The target is malonyl-S-ACP:biotin-protein carboxyltransferase MADC (madC) from Malonomonas rubra.

Target sequence: AKWTELQDKSFLEATARERAVGIVDEGTFTEFCGPFDKIYSPHLPLMGEAIEYDDGLVAGVGKIGKKPIFVISQEGRFIGGSIGEVSGAKMVKTIQLASDLYEEMVSEKPDLPEEMRPAVVISFETGGVRLHEANAGLLAHAEVMDQIQNCRGRVPIISLIGSRVGCFGGMGFVAAATDVIIMSQFGRLGLTGPEVIEQEMGKDEFDASDRALVYRTTGGKHKYIIGDCNYLAADSIRSFRETTTAVLQKPMEEIETFRRIGSMEKIKEQIELVKLSVSLKPKDSMDVWAHAGNENPESLINMTLDEFLAQAKRLKA

Starting nanobody, numbered sequentially along the chain: EVQLVESGGGVVQPGRSLRLSCAASGFKFSSYEMHWVRQAPGKGLEWIGYIYHSGRTEYNPSLKSLVTISRDDSTNTLYLQMNSLRAEDTAIYYCAKGTPLYETMTKGRAFDYWGKGTLVTVSS

Predicted structure:
Amino acid sequence: AKWTELQDKSFLEATARERAVGIVDEGTFTEFCGPFDKIYSPHLPLMGEAIEYDDGLVAGVGKIGKKPIFVISQEGRFIGGSIGEVSGAKMVKTIQLASDLYEEMVSEKPDLPEEMRPAVVISFETGGVRLHEANAGLLAHAEVMDQIQNCRGRVPIISLIGSRVGCFGGMGFVAAATDVIIMSQFGRLGLTGPEVIEQEMGKDEFDASDRALVYRTTGGKHKYIIGDCNYLAADSIRSFRETTTAVLQKPMEEIETFRRIGSMEKIKEQIELVKLSVSLKPKDSMDVWAHAGNENPESLINMTLDEFLAQAKRLKA
Amino acid sequence: EVQLVESGGGVVQPGRSLRLSCAASGFKFSSYEMHWVRQAPGKGLEWIGYIYHSGRTEYNPSLKSLVTISRDDSTNTLYLQMNSLRAEDTAIYYCAKGTPLYETMTKGRAFDYWGKGTLVTVSS
């Protein structure tokens, strides 16, 4: 489809490639794929010549304005978006290339303009580690966290969560470690999947088959209210692109102040908030929002996105 | 003008070690990744590895245990240490300047300048 048509496409319904291409400027996306030619592409030796080139993960580089944007986009239709050896290596290397480019640019020009600073955008869609490759997948998580730490203060990393599978498992920790998290109301973010929460807490406490409950505890509106994500976007590639663009216009120092999840302590706080939601026995996020001081939580469900964001900003203050 | 001058080649017996040097000028050496590539008689080019400005290296997997690349930014010199040389390591060895990283990723040109090479002959 044409790039302009992608802009109106639902982020929830889009493929990983459509999300990746649509986030960056028209015609600028170069995907890291195909047989590796060591003479012409020495920076991709770890990706090798895979029979399945993307392994459920689209990676590449494009631009927003003058800013190079490294994109990582997971495809939940491929083995539930699970992380394997090849997809793990692609993710790690892509982040490493972003920091490598930053280092090259500042070596050439120590006062690099903010508009030229490279960034990483990760569109998550995963339930976690691939069972068949569990050891490699777990190693990949650790290596991704290392690369995120290497980028801190230098290369902003933006998480996008609005895809059908959501962002669960070890990638929930990875998303928490990035600088900025943008979610749509359909996005889901959690340490573990709803079924694991149900197993730990019991069905009377948390019913994973209750999709409304799942969205109320892991969904974008709830996560925005409690400060686990920084921005709420509409369910379109355009909205995610515009929000990402606005964030990346900010200086790196300001972007660092948005980091909300980056430690086990923040993850434990998220777990405790889930426990509070269950212990109050609320039907949905409305009771948690009311407990946090919103006097008319039912009105939040019926608001337009713009109205919701205006009221939610008051709740976060 | 970019110049890359390899040295240290020659005839060496099998099993020995050899260190090649590459003197660079005409660009900010410390800002760019540098590569070693070789070409055996009658064969195509074979990428050996690179070293990034930070000192981080990557190697052709088939050669990883036999080579070490290092750089000295204070003297603008790139090095290739080769160990346990075999007859099949006979080749012309080139150093090459990496293209700016963004162009490499988007245009597929890994190298923008090459040296003239230095011949290594591994022979009894």

All structures and binding effects here are computed rather than measured, so they may be mistaken.

## Step 1: Position 105

Q: What happens on changing the binder's methionine 105 to glutamate, in CDR3?

A: The edit is predicted to impair binding severely. Met105 rests against the target's Phe32, Phe70 and Leu97, whereas the glutamate variant has no reliable placement. Burying a charge in this oily patch is probably costly. The starting sequence remains the working design.

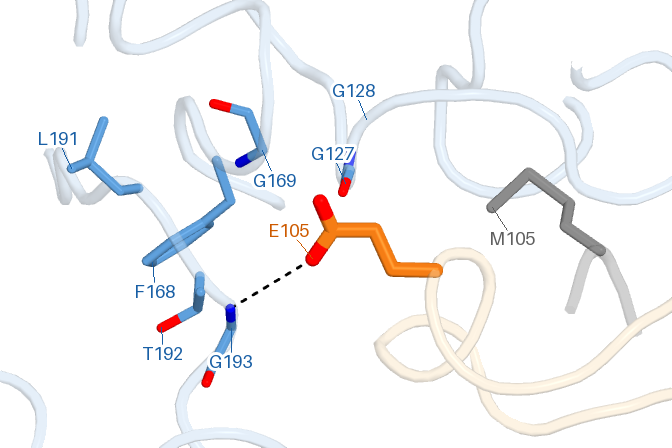
Methionine 105 (gray) to glutamate (orange), with the old binder overlaid on the new pose and target residues including Phe168 and Leu191 in blue. In every panel, a dashed line is a polar contact in that particular model; the description keeps to bonds found in a majority of the models.

## Step 2: Position 106

Q: How does the neighboring CDR3 edit, threonine 106 to lysine, fare?

A: It is expected to hurt badly and is dropped. Thr106 only grazes the target's Thr30 and Val61, yet with lysine the binding arrangement becomes uncertain. Such light contacts do not explain so large an effect.

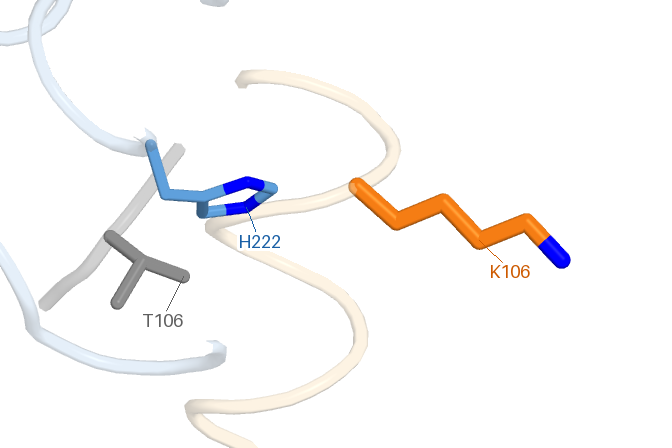
Threonine 106 to lysine, overlaid in the new pose beside target His222.

## Step 3: Position 105

Q: What about a positive charge in CDR3, from methionine 105 to lysine?

A: This variant is predicted to bind far worse, so methionine stays. The packing against target Phe32, Phe70 and Leu97 gives way to a doubtful complex. With both charges disfavored, the patch appears to need a nonpolar partner.

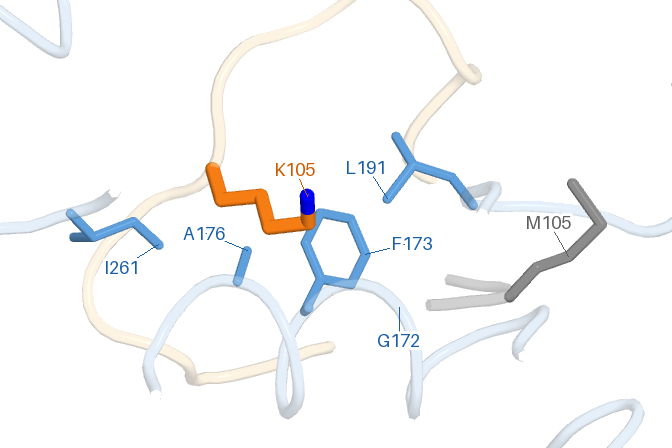
Methionine 105 to lysine, overlaid in the new pose near target Phe173, Leu191 and Ile261.

## Step 4: Position 105

Q: What follows from changing methionine 105 to leucine?

A: Leucine is predicted to improve binding and enters the working design. It meets the same target residues, Phe32, Phe70 and Leu97, while binder Ser31 gains contact with target Ser107. Leucine is nonpolar and less flexible than methionine, so it may fill the patch while giving up less freedom of motion.

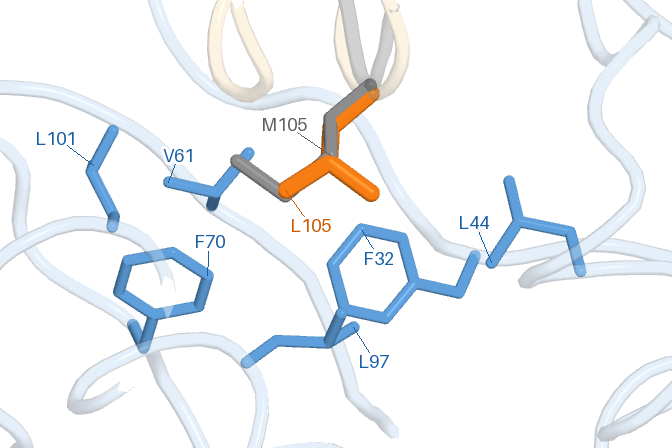
Methionine 105 to leucine, among target Phe32, Phe70, Leu97 and Leu101.

## Step 5: Position 33

Q: In CDR1, what is the effect of glutamate 33 to threonine?

A: The edit is predicted to be neutral and is not kept. Glu33 lies against target His43 and hydrogen bonds to it, while threonine makes no lasting contact. New hydrogen bonds may compensate: binder His53 reaches the backbone of target Glu104, and the backbone of binder Gly108 reaches target Tyr40.

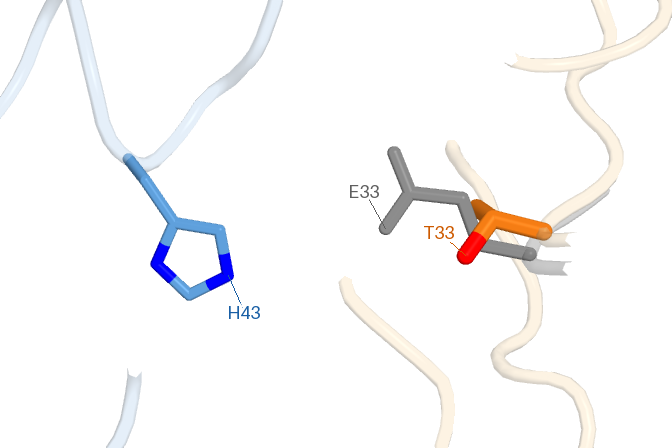
Glutamate 33 to threonine, beside target His43.

## Step 6: Position 35

Q: How does the design respond to histidine 35 to leucine, also in CDR1?

A: Binding is predicted to diminish sharply, and histidine is retained. His35 sits against target Pro42, but the leucine variant cannot be placed with confidence. Histidine's flat, polar ring may help support the binder's loops, though the contact alone does not establish this.

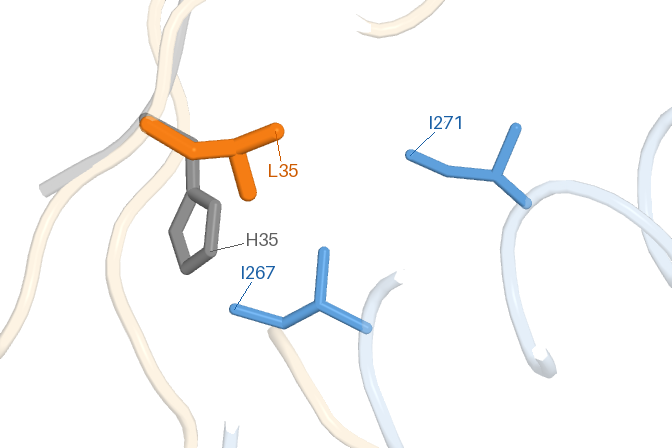
Histidine 35 to leucine, overlaid in the new pose near target Ile267 and Ile271.

## Step 7: Positions 28 and 104

Q: What comes of pairing lysine 28 to arginine in CDR1 with threonine 104 to alanine in CDR3?

A: The pair is expected to help, and both edits join the working design. Lys28 hydrogen bonds to the backbone of target Ser107, whereas arginine just brushes Ser107 and Glu108. Thr104 presses against target Ser41, which the smaller alanine hardly reaches. These lighter contacts do not account for the gain, and neither edit can be credited alone.

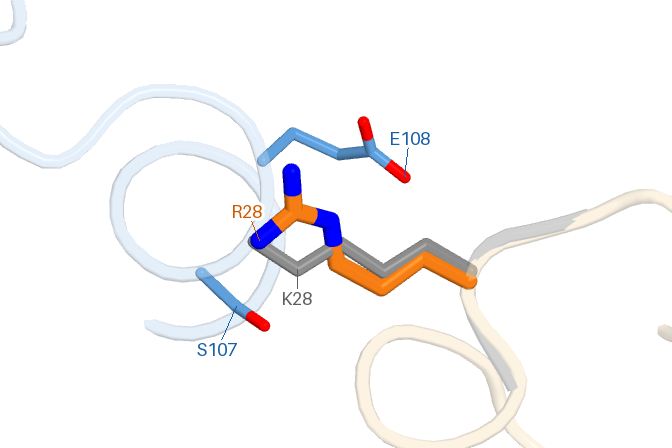
Lysine 28 to arginine, with target Ser107 and Glu108.

## Step 8: Position 30

Q: Where does serine 30 to histidine, in CDR1, leave the design?

A: It is predicted to bind about as well as before, so serine stays. Histidine hydrogen bonds to target Ser107, which Ser30 only skims. However, packing is lost elsewhere, including between binder Leu101 and target Leu97, which may offset the new bond.

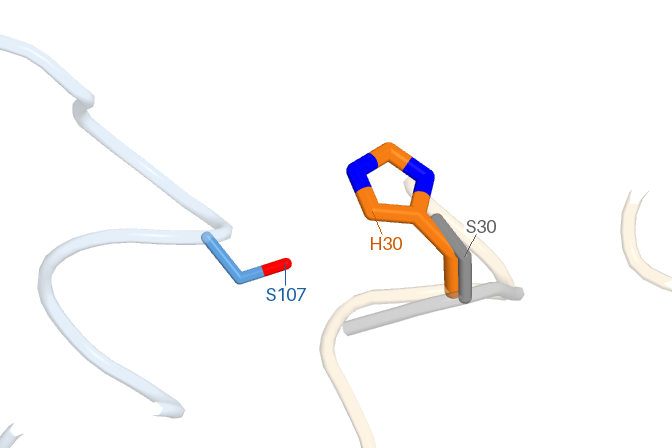
Serine 30 to histidine, next to target Ser107.

## Step 9: Positions 52 and 53

Q: What do tyrosine 52 to lysine and histidine 53 to arginine do together in CDR2?

A: They are expected to make little difference, and neither is carried forward. Lys52 keeps the packing against target Asp100, Arg53 keeps that against target Glu103, and each adds a salt bridge. Meanwhile, binder Tyr50 loses its hold on target His43. That loss, or the cost of stripping water from charged groups, may cancel the attraction to this acidic helix.

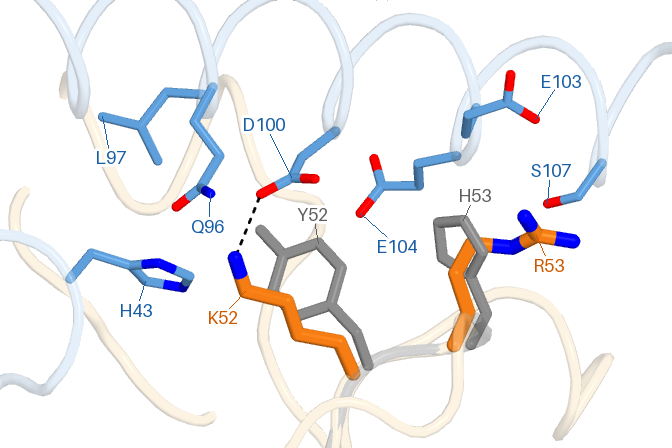
Tyrosine 52 to lysine and histidine 53 to arginine, with target residues including Asp100 and Glu103.

## Step 10: Positions 28 and 106

Q: What results from arginine 28 to lysine in CDR1 plus threonine 106 to asparagine in CDR3?

A: The combination is predicted to be strongly deleterious and is set aside. Arg28 lightly touches target Ser107 and Glu108, as Thr106 does target Thr30 and Val61, and the variant has no dependable pose. Lysine 28 is tolerated in earlier designs, so suspicion falls on position 106, as in step 2. Threonine might help shape CDR3, but this pair does not isolate its role.

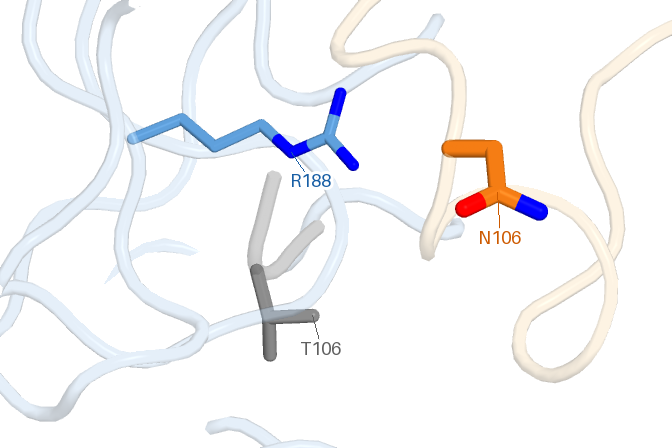
Threonine 106 to asparagine, overlaid in the new pose beside target Arg188.

## Step 11: Positions 33 and 111

Q: How do glutamate 33 to tyrosine in CDR1 and phenylalanine 111 to methionine in CDR3 fare?

A: Together they are predicted to boost binding greatly, and the working design takes both. Where Glu33 engages target His43, Tyr33 lies against target Leu46 and Asp100 and hydrogen bonds to the latter. A ring tipped with a hydroxyl plausibly suits this partly oily, partly acidic surface.

Binder Trp47 and Tyr50 also move onto target Pro45, and binder Tyr52 gains a hydrogen bond to target Glu103. Position 111 has no persistent target contact before or after, but an indirect contribution cannot be excluded.

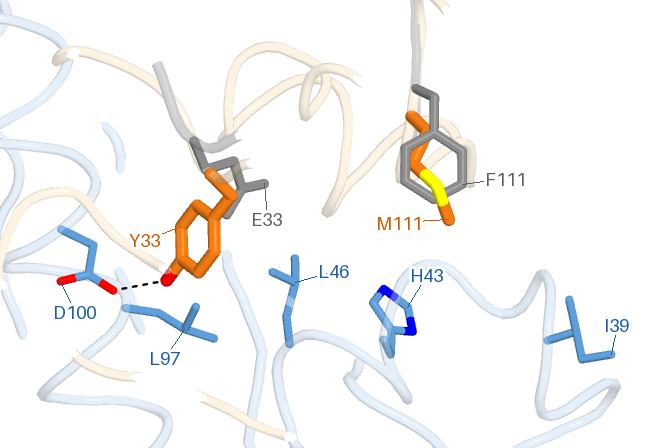
Glutamate 33 to tyrosine and phenylalanine 111 to methionine, with target Ile39, His43, Leu46 and Asp100.

## Step 12: Position 105

Q: What is the effect of leucine 105 to valine in CDR3?

A: Valine is predicted to impair binding, so leucine remains. Leu105 now nestles against target Phe32, Leu46 and Phe70, with its backbone hydrogen bonded to target His43. Valine contacts target Phe32 and Pro35 instead, the binder shifts, and its Tyr33 leaves target Leu46. The shorter side chain probably cannot fill the patch.

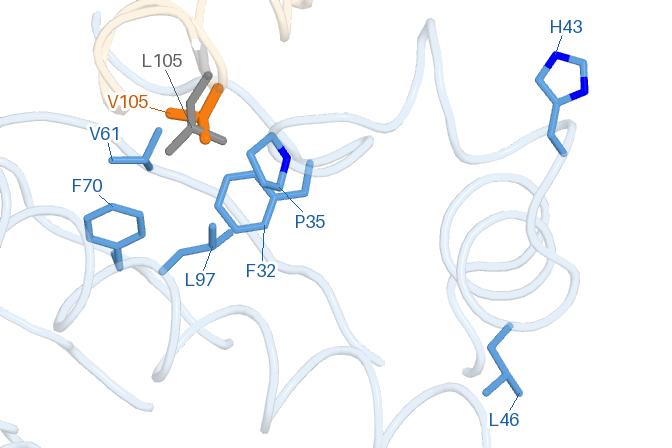
Leucine 105 to valine, among target Phe32, Pro35, Leu46 and Phe70.

## Step 13: Positions 52 and 109

Q: What happens when tyrosine 52 to lysine in CDR2 accompanies arginine 109 to glutamate in CDR3?

A: The variant is predicted to bind worse and is not adopted. Lys52 forms a salt bridge with target Asp100 but gives up tyrosine's hydrogen bonds to that residue's backbone and to target Glu103. Arg109 has no stable target contact, and glutamate merely grazes target Pro42. Tyr52 may have more to lose now than in step 9, although the charge reversal at 109 could also matter.

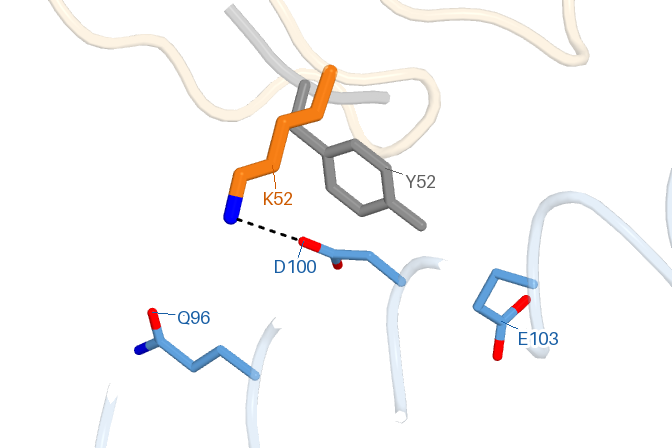
Tyrosine 52 to lysine, with target Gln96, Asp100 and Glu103.

## Step 14: Positions 105 and 108

Q: Within CDR3, what do leucine 105 to asparagine and glycine 108 to valine do?

A: They are expected to hurt greatly, and the working design is unchanged. Beforehand, Leu105 contacts target Phe32, Leu46 and Phe70, and Gly108 brushes target Pro42. Afterward, no trustworthy complex emerges. A polar amide likely suits the oily patch poorly, and valine may restrict the loop, but the effects cannot be separated.

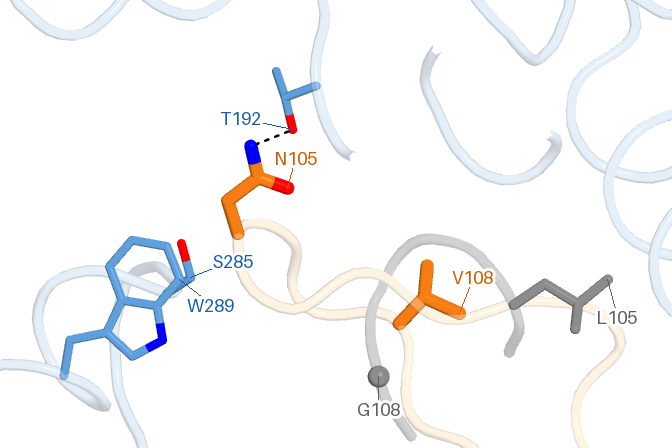
Leucine 105 to asparagine and glycine 108 to valine, overlaid in the new pose near target Thr192, Ser285 and Trp289.

## What the predictions favor

The best design is that of step 11, which is predicted to bind far better than the start. It carries lysine 28 to arginine, glutamate 33 to tyrosine, threonine 104 to alanine, methionine 105 to leucine and phenylalanine 111 to methionine.

Final sequence: EVQLVESGGGVVQPGRSLRLSCAASGFRFSSYYMHWVRQAPGKGLEWIGYIYHSGRTEYNPSLKSLVTISRDDSTNTLYLQMNSLRAEDTAIYYCAKGTPLYEALTKGRAMDYWGKGTLVTVSS

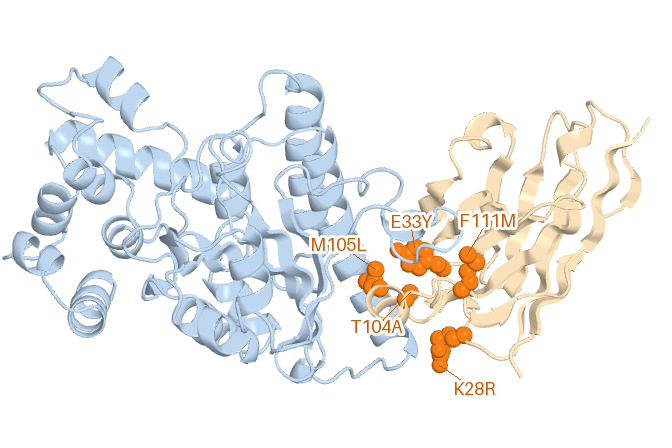
The whole final complex, with the target pale blue, the binder pale orange and side chains that differ from the start as orange spheres.

The predictions favor a hydrophobic center supplied by CDR3. Leucine is the best residue tried at binder position 105, facing target Phe32, Leu46 and Phe70. The binder's Leu101 and Tyr102, neither of them varied, extend this packing to target residues including Leu97 and Pro68.

Around that center, the favored design pairs hydrogen bond donors with the target's acidic helix. Binder Tyr33 and Tyr52 engage target Asp100 and Glu103, while binder Ser31 and Tyr32 reach target Glu108. Salt bridges link binder Arg28, Arg56 and Glu58 to target Glu108, Asp100 and Lys93, respectively, though extra charge pairs do not guarantee a predicted gain.

The predictions also favor keeping the binder's His35 and Thr106 despite their sparse contacts, and avoiding charged or undersized side chains, and probably polar ones, at position 105.